Designing an antibody against OIG-1

OIG-1 is an immunoglobulin domain-containing protein from the worm Caenorhabditis elegans. The site of interest is a patch of beta strands and neighboring loops, where charged side chains lie among hydrophobic ones.

Target sequence: KSSHIEDLDFTDHTNGSPKISRSSYFKQDFRLGYKLKLFCESSGNPRPQIVWYHRGVEVNPDHNRTIRFSIHGDTVSSHLEVDPTSIGDKGEYECVATNLKGSRVKKFLTDYQY

Starting antibody Fv: VH: QVQLQESGPGLVKPSQTLSLTCSFSGFSSNSGTARWGWIRQPSGKGLEWLAYIFFGGSIEYNPSLKSRLTISKDTSKNQVSLKITSVTAADTAVYFCAREIYPHKSYWGQGTLVTVSS VL: DIQMTQSTSSLSASVGDRVTITCRASQRIYSYVAWYQQKPGKAVKLLIYYATNLQSGVPSRFSGSGSGTDYTLTISSLQQEDFATYFCQQYWSDLYTFGQGTKLEIK

The two are predicted to dock like this:
């Protein structure tokens, strides 16, 4: 079983299953009206795909939400940027990295100041 | 349509081993993104997670019960099985199997009652 | 472990009633709550995830709310097919735990 709340392992634990190699810290507060930036990087074979969720709903790019991807070999990196932020942007975000061998989940807690 | 069906013995005597089987059908992908598990509900009590097994064979057991549990799968038969050794009356419950795909796909069977009695 | 408590074991209600069912967690779970419907002889059905998000195919009369440790499931206008047992589940940690269920009975 997983020993972490922040990093959940729903993989088959075989060679090449997704791993979160680097990410933003678990707690990510933001200043209301300023940027929130979240980063997540996963490796695996086949290379994982990353999907972002906010409060259980897949994040779609829009006028204040940008998702960027960078690919290097068996590794994919993704940045989610919310700019400017509003009250509704607080809460729980997830980076879900998936290939045919399963999913790895990195969670982030956010809240605003001011 | 994802469908799951539990099969069990109905009645088991104390100290014996309880064996359960779950048969799956209707899923469109046999990817490694899923895990299969067993959950039970003792009479008048809440649900208790027992064990999960992943497509690739990795296993998680509820720590409070792990010494008595064995989960296995047979992918050629689309089946997942659970054994519980040394049963007592406390193991009387409705037993459910489930298939889960994070974050929000969860499919359960109808449950099968197992009674532990002399 | 995170304990989930449904303090009410049964409720009686009539068709057309608004019904609320409550669930309390032993610690904060940040809206990682699912609600399930259980009917005898039927597969358990997921209704709500992340405290408020309606699962595909679930009627809009079902809704969820809550934060922190306190969460509710609401059925806005009870239908004949809604008489069932409802239970909550936390999935904030991967050691999932469930409430004991609330049976909704016809009055």
């Amino acid at each position: 079983k997983s020993s972490h709340i922040e990093d959940l392992d729903f993989t088959d634990h075989t060679n090449g299953s997704p791993k979160i190699s680097r990410s933003s810290y678990f707690k990510q507060d933001f200043r209301l009206g300023y940027k929130l930036k979240l980063f997540c990087e996963s490796s695996g074979n086949p290379r994982p795909q990353i999907v972002w969720y906010h409060r259980g709903v897949e994040v779609n790019p829009d006028h204040n939400r940008t998702i960027r991807f960078s690919i290097h070999g068996d590794t994919v990196s993704s940045h989610l940027e919310v700019d400017p932020t509003s009250i509704g942007d607080k809460g729980e975000y997830e980076c879900v990295a998936t290939n045919l061998k399963g999913s790895r989940v990195k969670k982030f807690l956010t809240d605003y100041q001011y | 349509q994802v469908q799951l069906q539990e099969s069990g013995p109905g009645l088991v005597k104390p100290s014996q081993t309880l064996s359960l089987t779950c048969s799956f059908s209707g899923f469109s992908s046999n990817s490694g993104t899923a895990r299969w598990g067993w959950i039970r509900q003792p009479s008048g009590k809440g649900l208790e997670w027992l064990a999960y097994i992943f497509f690739g064979g990795s296993i998680e057991y509820n720590p409070s019960l792990k010494s008595r549990l064995t989960i296995s799968k047979d992918t050629s038969k689309n089946q997942v099985s659970l054994k519980i050794t040394s049963v007592t009356a406390a193991d009387t419950a409705v037993y459910f199997c489930a298939r889960e795909i994070y974050p929000h796909k969860s499919y359960w069977g109808q449950g099968t009652l197992v009674t532990v009695s002399s | 472990d995170i304990q989930m408590t449904q303090s009410t074991s049964s409720l009686s209600a009539s068709v057309g009633d608004r019904v609320t069912i409550t669930c309390r967690a032993s610690q904060r779970i940040y809206s990682y709550v699912a609600w399930y419907q259980q009917k005898p002889g039927k597969a358990v059905k997921l209704l709500i995830y992340y405290a408020t998000n309606l699962q595909s195919g679930v009627p809009s009369r079902f809704s969820g709310s809550g934060s922190g440790t306190d969460y509710t499931l609401t059925i806005s206008s009870l239908q004949q097919e809604d008489f069932a047992t409802y239970f909550c589940q936390q999935y904030w940690s991967d050691l999932y735990t469930f409430g004991q269920g609330t049976k909704l009975e016809i009055k």

All structures and binding effects here are a prediction model's plausible guesses, not measurements. Numbering runs sequentially along each chain.

At the start, heavy-chain Tyr102 and light-chain Tyr32 hydrogen-bond to target Glu94. Light-chain Tyr50 bonds to target Glu92, and light-chain Trp92 rests against target Phe26 and Lys107. Each design modifies the best one so far, called the parent.

With heavy-chain p.Glu60Ser / light-chain p.Thr52Ser in place, the binder is predicted to match the parent, which stays. In CDR-H2, Glu60 only grazes target Lys1 and Ser2, and serine makes no lasting contact. Position 52 in CDR-L2 is out of contact either way, so there is probably little to lose.

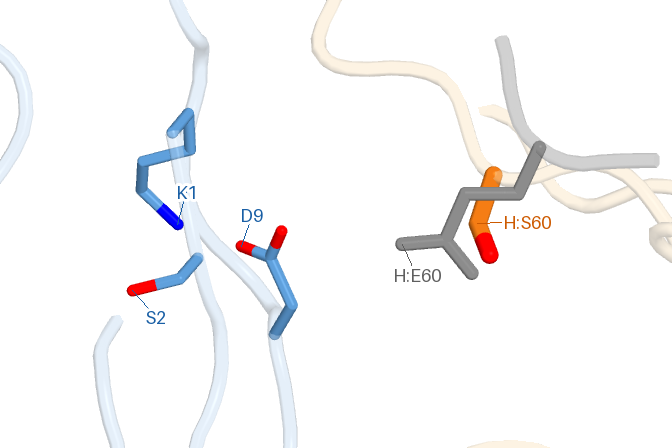
Heavy-chain p.Glu60Ser, with the old side chain gray, the new one orange, and target Lys1, Ser2 and Asp9 blue. The close-ups each come from a single predicted structure, whose polar contacts are dashed; the text counts only contacts that most of the models share.

As a result of heavy-chain p.Gly56Tyr / light-chain p.Ser93Phe, predicted affinity falls sharply, and the pair is dropped. In the parent, CDR-H2 Gly56 brushes target Asp12 and Thr14, while CDR-L3 Ser93 brushes target Ile5. Bulky rings may not fit, but the new complex is too uncertain to interpret.

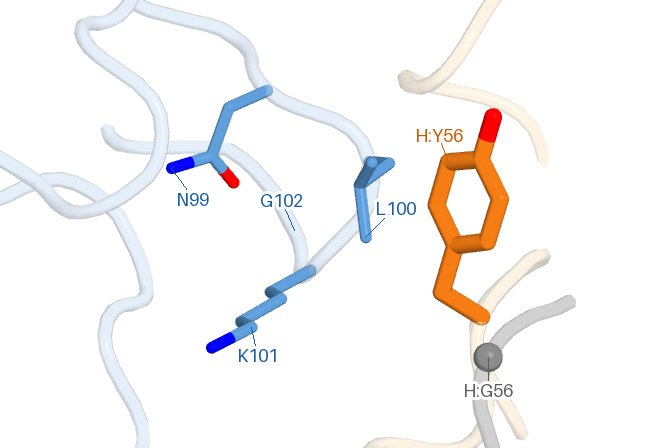
Heavy-chain p.Gly56Tyr with target Asn99 to Gly102, the parent overlaid on the new pose.

Here's the takeaway for heavy-chain p.Ser58Val / light-chain p.Tyr50Met: predicted binding improves, making this the parent. In CDR-H2, Val58 gives up serine's hydrogen bond to target His13 and skims target Ser17 and Lys101. In CDR-L2, Met50 stays against target Arg55 and Gly56, and trades a hydrogen bond with target Glu92 for packing. The antibody shifts, bringing heavy-chain Thr33 onto target Thr98 and light-chain Tyr30 onto target Phe26. A better overall fit may outweigh the lost bonds.

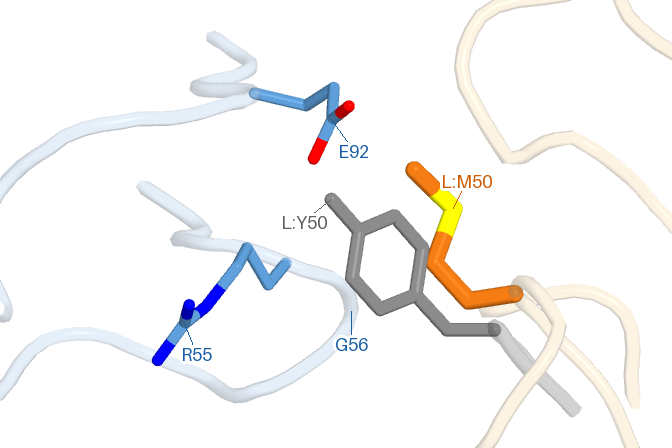
Light-chain p.Tyr50Met with target Arg55, Gly56 and Glu92.

With heavy-chain p.Ile59Thr / light-chain p.Thr52Ser in place, the modelled binder appears level with the parent, and neither change is kept. These CDR-H2 and CDR-L2 positions have no stable target contact before or after, which likely explains the indifference.

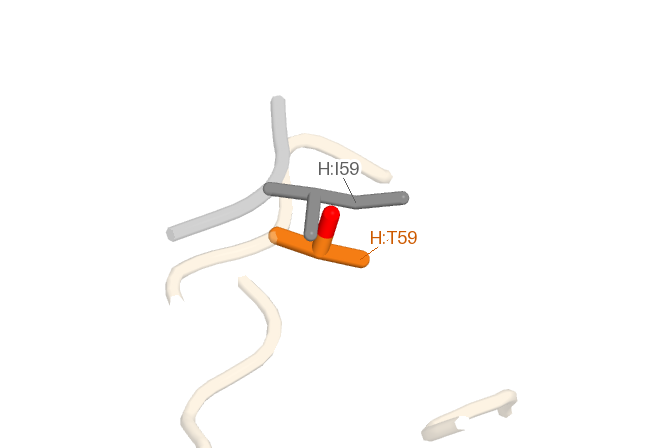
Heavy-chain p.Ile59Thr, with no target residue near enough to show.

After heavy-chain p.Phe54Tyr / p.Ile59Thr, computed affinity holds, and so does the parent. Phe54 in CDR-H2 lies at the fringe of target Lys101 to Ser103. Tyrosine merely grazes Ser103, its hydroxyl finding no bond to the target, and Thr59 remains out of contact.

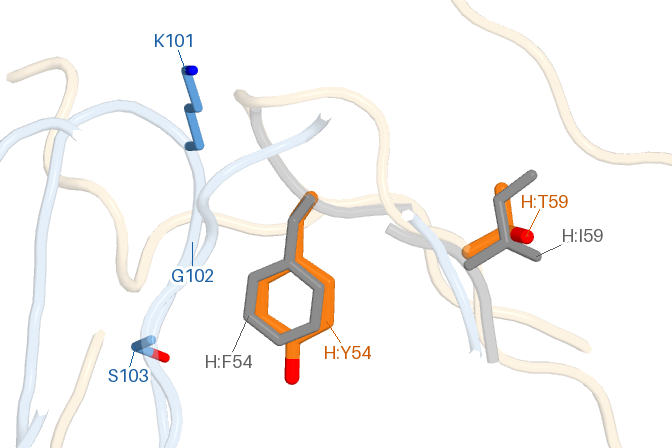
Heavy-chain p.Phe54Tyr / p.Ile59Thr with target Lys101, Gly102 and Ser103.

The takeaway for heavy-chain p.Gly32Thr / light-chain p.Met50Gln is that predicted binding deteriorates badly, so both are discarded. In CDR-H1, Thr32 turns glycine's faint contacts into packing around target Thr98 to Leu100 and Gly102. But the more polar Gln50 keeps only target Arg55, losing Gly56 and Glu92. Heavy-chain Thr33 and Pro103 also leave target Thr98 and Tyr53, respectively. Local gains can come with losses across the interface.

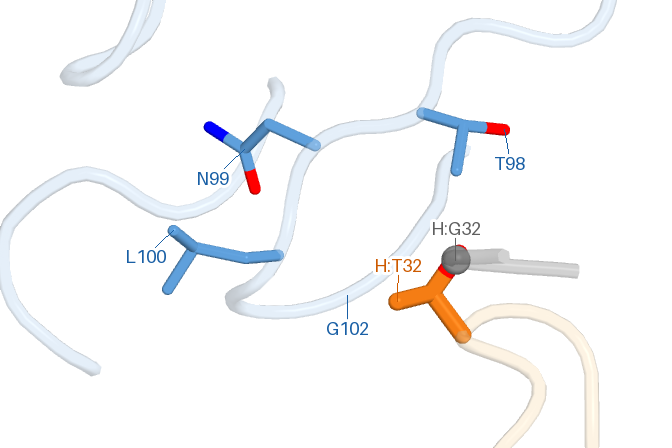
Heavy-chain p.Gly32Thr with target Thr98, Asn99, Leu100 and Gly102.

With heavy-chain p.Phe54Tyr / light-chain p.Met50Tyr in place, the binder is expected to underperform the parent, which stays. Tyr54 remains peripheral. Tyr50 recovers its hydrogen bond to target Glu92, but heavy-chain Thr33 loses target Thr98 and light-chain Tyr30 loses target Phe26. Since Tyr54 is tolerated in an earlier design, suspicion falls on position 50, where flexible methionine may seat the antibody better than a rigid ring.

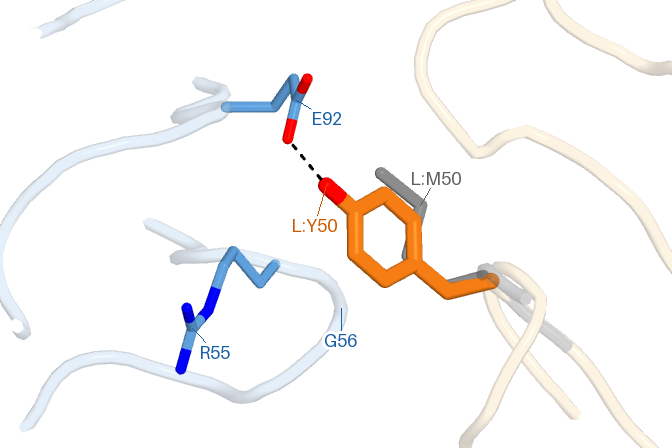
Light-chain p.Met50Tyr with target Arg55, Gly56 and Glu92.

As a result of heavy-chain p.Phe54Thr / light-chain p.Tyr30Lys, modelled affinity drops steeply, and the design is set aside. The smaller Thr54 loses touch with the target. In CDR-L1, Lys30 still reaches target Phe26 and Leu109, but a charged chain plausibly suits these hydrophobic partners less than a ring does. Either change could be responsible.

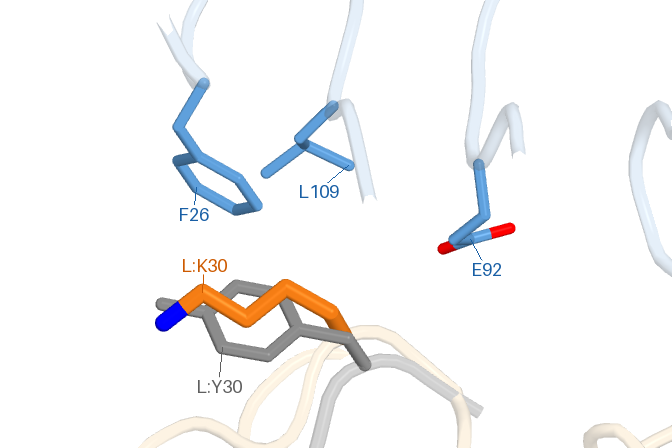
Light-chain p.Tyr30Lys with target Phe26, Glu92 and Leu109.

Here's the takeaway for heavy-chain p.Gly56Glu / light-chain p.Asn53Glu: predicted binding weakens, and the parent remains. Glu56 settles against target Leu100, which glycine only brushes. In CDR-L2, Glu53 meets target Val57 but forfeits asparagine's hydrogen bond to the backbone of target Arg55. That loss may matter, as glutamate's side chain cannot donate a hydrogen bond the way an amide can.

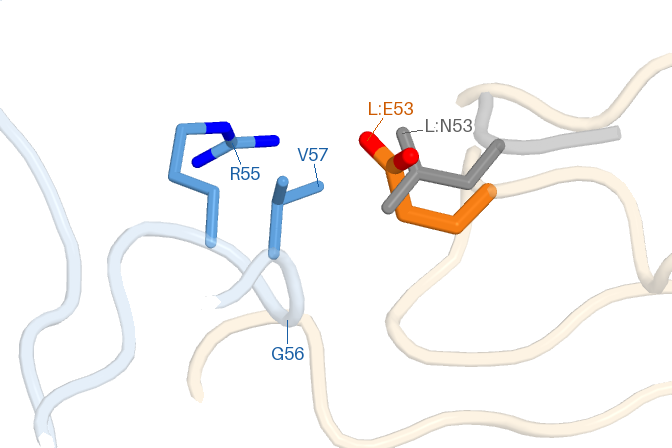
Light-chain p.Asn53Glu with target Arg55, Gly56 and Val57.

With heavy-chain p.Phe54Tyr / light-chain p.Ser31Asn in place, the binder is predicted to equal the parent, and the changes are left behind. Tyr54 again makes only glancing contact. In CDR-L1, Asn31 hydrogen-bonds to target Glu92, which serine scarcely reaches. An exposed bond may gain little when it replaces bonds to water.

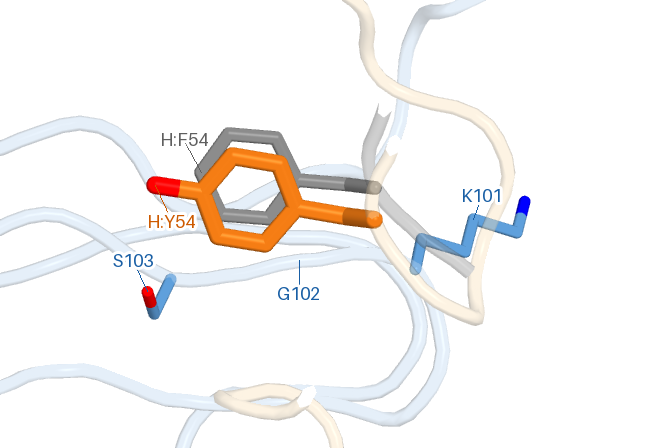
Heavy-chain p.Phe54Tyr with target Lys101, Gly102 and Ser103.

Following light-chain p.Tyr30Arg / p.Tyr32Glu, computed affinity plunges, and the pair is rejected. In the parent's CDR-L1, Tyr30 covers target Phe26 and Leu109, while Tyr32 bonds to target Glu94 and lies against Lys107. No reliable arrangement emerges for the new complex. Losing both rings and putting an acid near target Glu94 are possible causes.

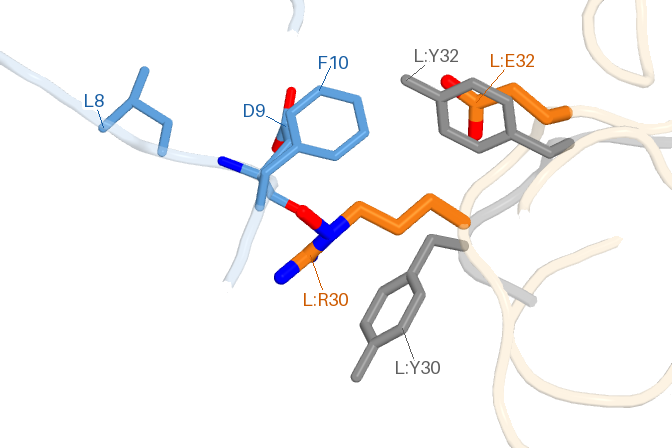
Light-chain p.Tyr30Arg / p.Tyr32Glu with target Leu8, Asp9 and Phe10, the parent overlaid on the new pose.

For heavy-chain p.Phe54His / light-chain p.Tyr91Asp, the takeaway is much weaker predicted binding, so the parent stands. His54 finds target Phe10 and bonds to its backbone, while Asp91 in CDR-L3 loses tyrosine's light touch on target Lys107. The antibody moves, and light-chain Tyr32 no longer packs against target Glu94. Tyr91 might support the surrounding loops, though this pair cannot establish that.

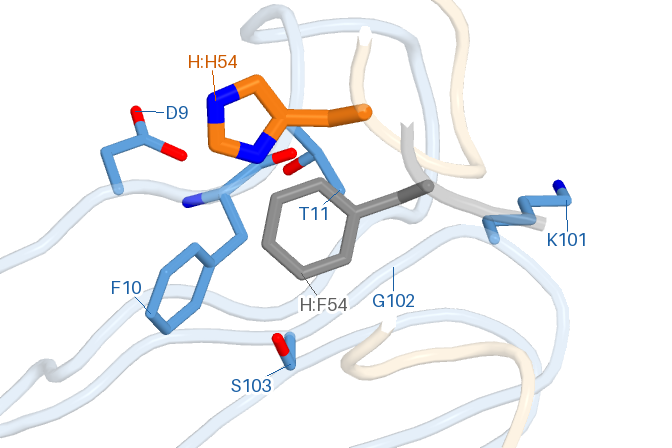
Heavy-chain p.Phe54His with target Asp9 to Thr11 and Lys101 to Ser103.

With heavy-chain p.Ala34Thr / light-chain p.Ser31Lys in place, the modelled binder appears to slightly outbind the parent, and replaces it. Position 34 in CDR-H1 makes no lasting target contact in either form. Lys31 lies against target Glu92, which serine only grazes. Their opposite charges may help, although no salt bridge is evident and neither change is tested alone.

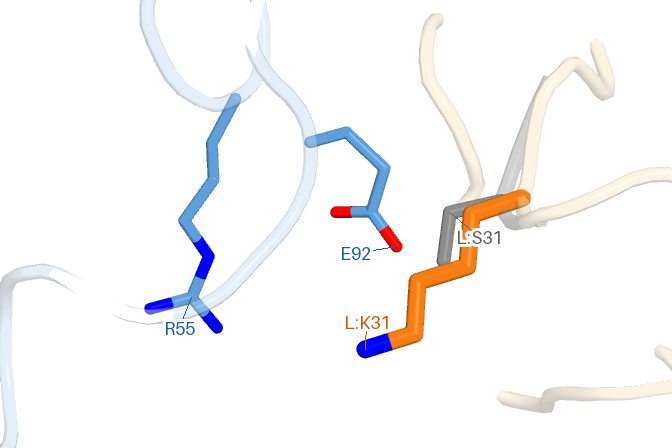
Light-chain p.Ser31Lys with target Arg55 and Glu92.

As a result of heavy-chain p.Thr33Leu / p.Ile59Thr, predicted affinity increases, and both changes carry forward. Leu33 in CDR-H1 rests on target Thr98 just as threonine does, and position 59 stays out of contact, so the contacts alone do not explain the gain. Earlier designs with Thr59 are neutral, hinting that the larger, more hydrophobic leucine fits this strand better.

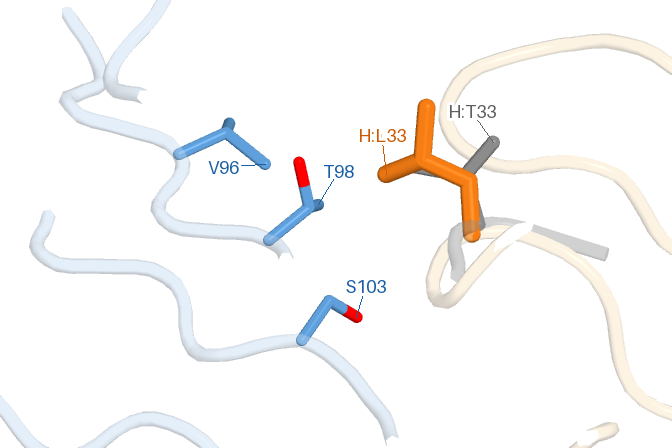
Heavy-chain p.Thr33Leu with target Val96, Thr98 and Ser103.

Here's the takeaway for heavy-chain p.Phe54Tyr / p.Val58Ser: predicted binding holds steady, and the parent is retained. Either ring at 54 skims target Lys101 to Ser103, and either residue at 58 brushes target Asn15 and Lys101. Restoring serine at little apparent cost suggests that Val58 is dispensable.

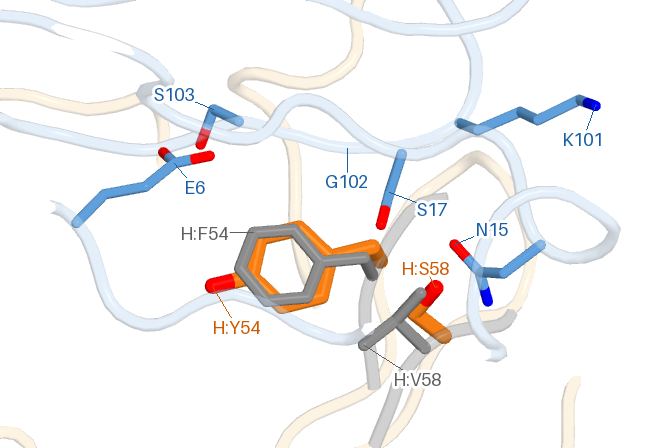
Heavy-chain p.Phe54Tyr / p.Val58Ser with target Asn15, Ser17 and Lys101 to Ser103.

The best design overall carries heavy-chain p.Thr33Leu / p.Ala34Thr / p.Ser58Val / p.Ile59Thr and light-chain p.Ser31Lys / p.Tyr50Met. It is predicted to bind far better than the starting antibody, with a confidently modelled interface.

Final sequence: VH: QVQLQESGPGLVKPSQTLSLTCSFSGFSSNSGLTRWGWIRQPSGKGLEWLAYIFFGGVTEYNPSLKSRLTISKDTSKNQVSLKITSVTAADTAVYFCAREIYPHKSYWGQGTLVTVSS VL: DIQMTQSTSSLSASVGDRVTITCRASQRIYKYVAWYQQKPGKAVKLLIYMATNLQSGVPSRFSGSGSGTDYTLTISSLQQEDFATYFCQQYWSDLYTFGQGTKLEIK

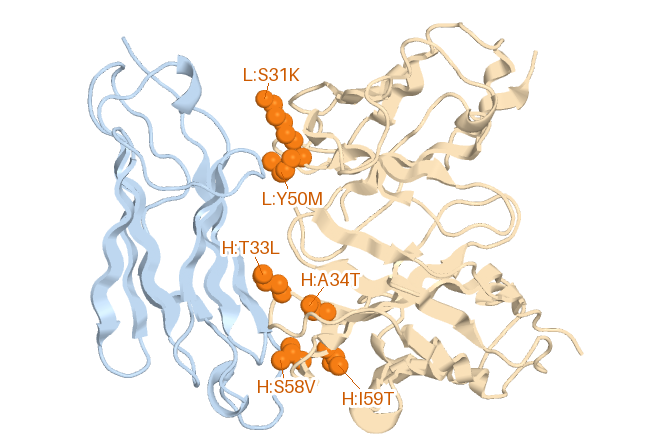
The whole final complex, with the target pale blue, the binder pale orange, and side chains that differ from the start as orange spheres.

The predictions favor a binder that keeps an aromatic center. Heavy-chain Tyr102 and light-chain Tyr32 hydrogen-bond to target Glu94, light-chain Tyr30 covers target Phe26 and Leu109, and light-chain Trp92 holds target Phe26 and Lys107. Around them, heavy-chain Pro103 meets target Tyr53, heavy-chain Gly32 pairs with the backbone of target Asn99 and Ser103, and light-chain Asn53 bonds to the backbone of target Arg55.

The favored designs also put a flexible, nonpolar side chain at light-chain 50 against target Arg55 and Glu92, a leucine at heavy-chain 33 over target Thr98, and, more tentatively, a lysine at light-chain 31 beside target Glu92. Heavy-chain 58 to 60 and light-chain 52 look permissive, and heavy-chain 54 accepts phenylalanine or tyrosine.

Because the changes come in pairs, individual blame is uncertain. Still, the predictions discourage charges in place of light-chain Tyr30, Tyr32, Asn53 or Tyr91, glutamine or tyrosine at light-chain 50, and added bulk at heavy-chain Gly32 or Gly56. At this site, they seem to reward overall fit more than an extra hydrogen bond.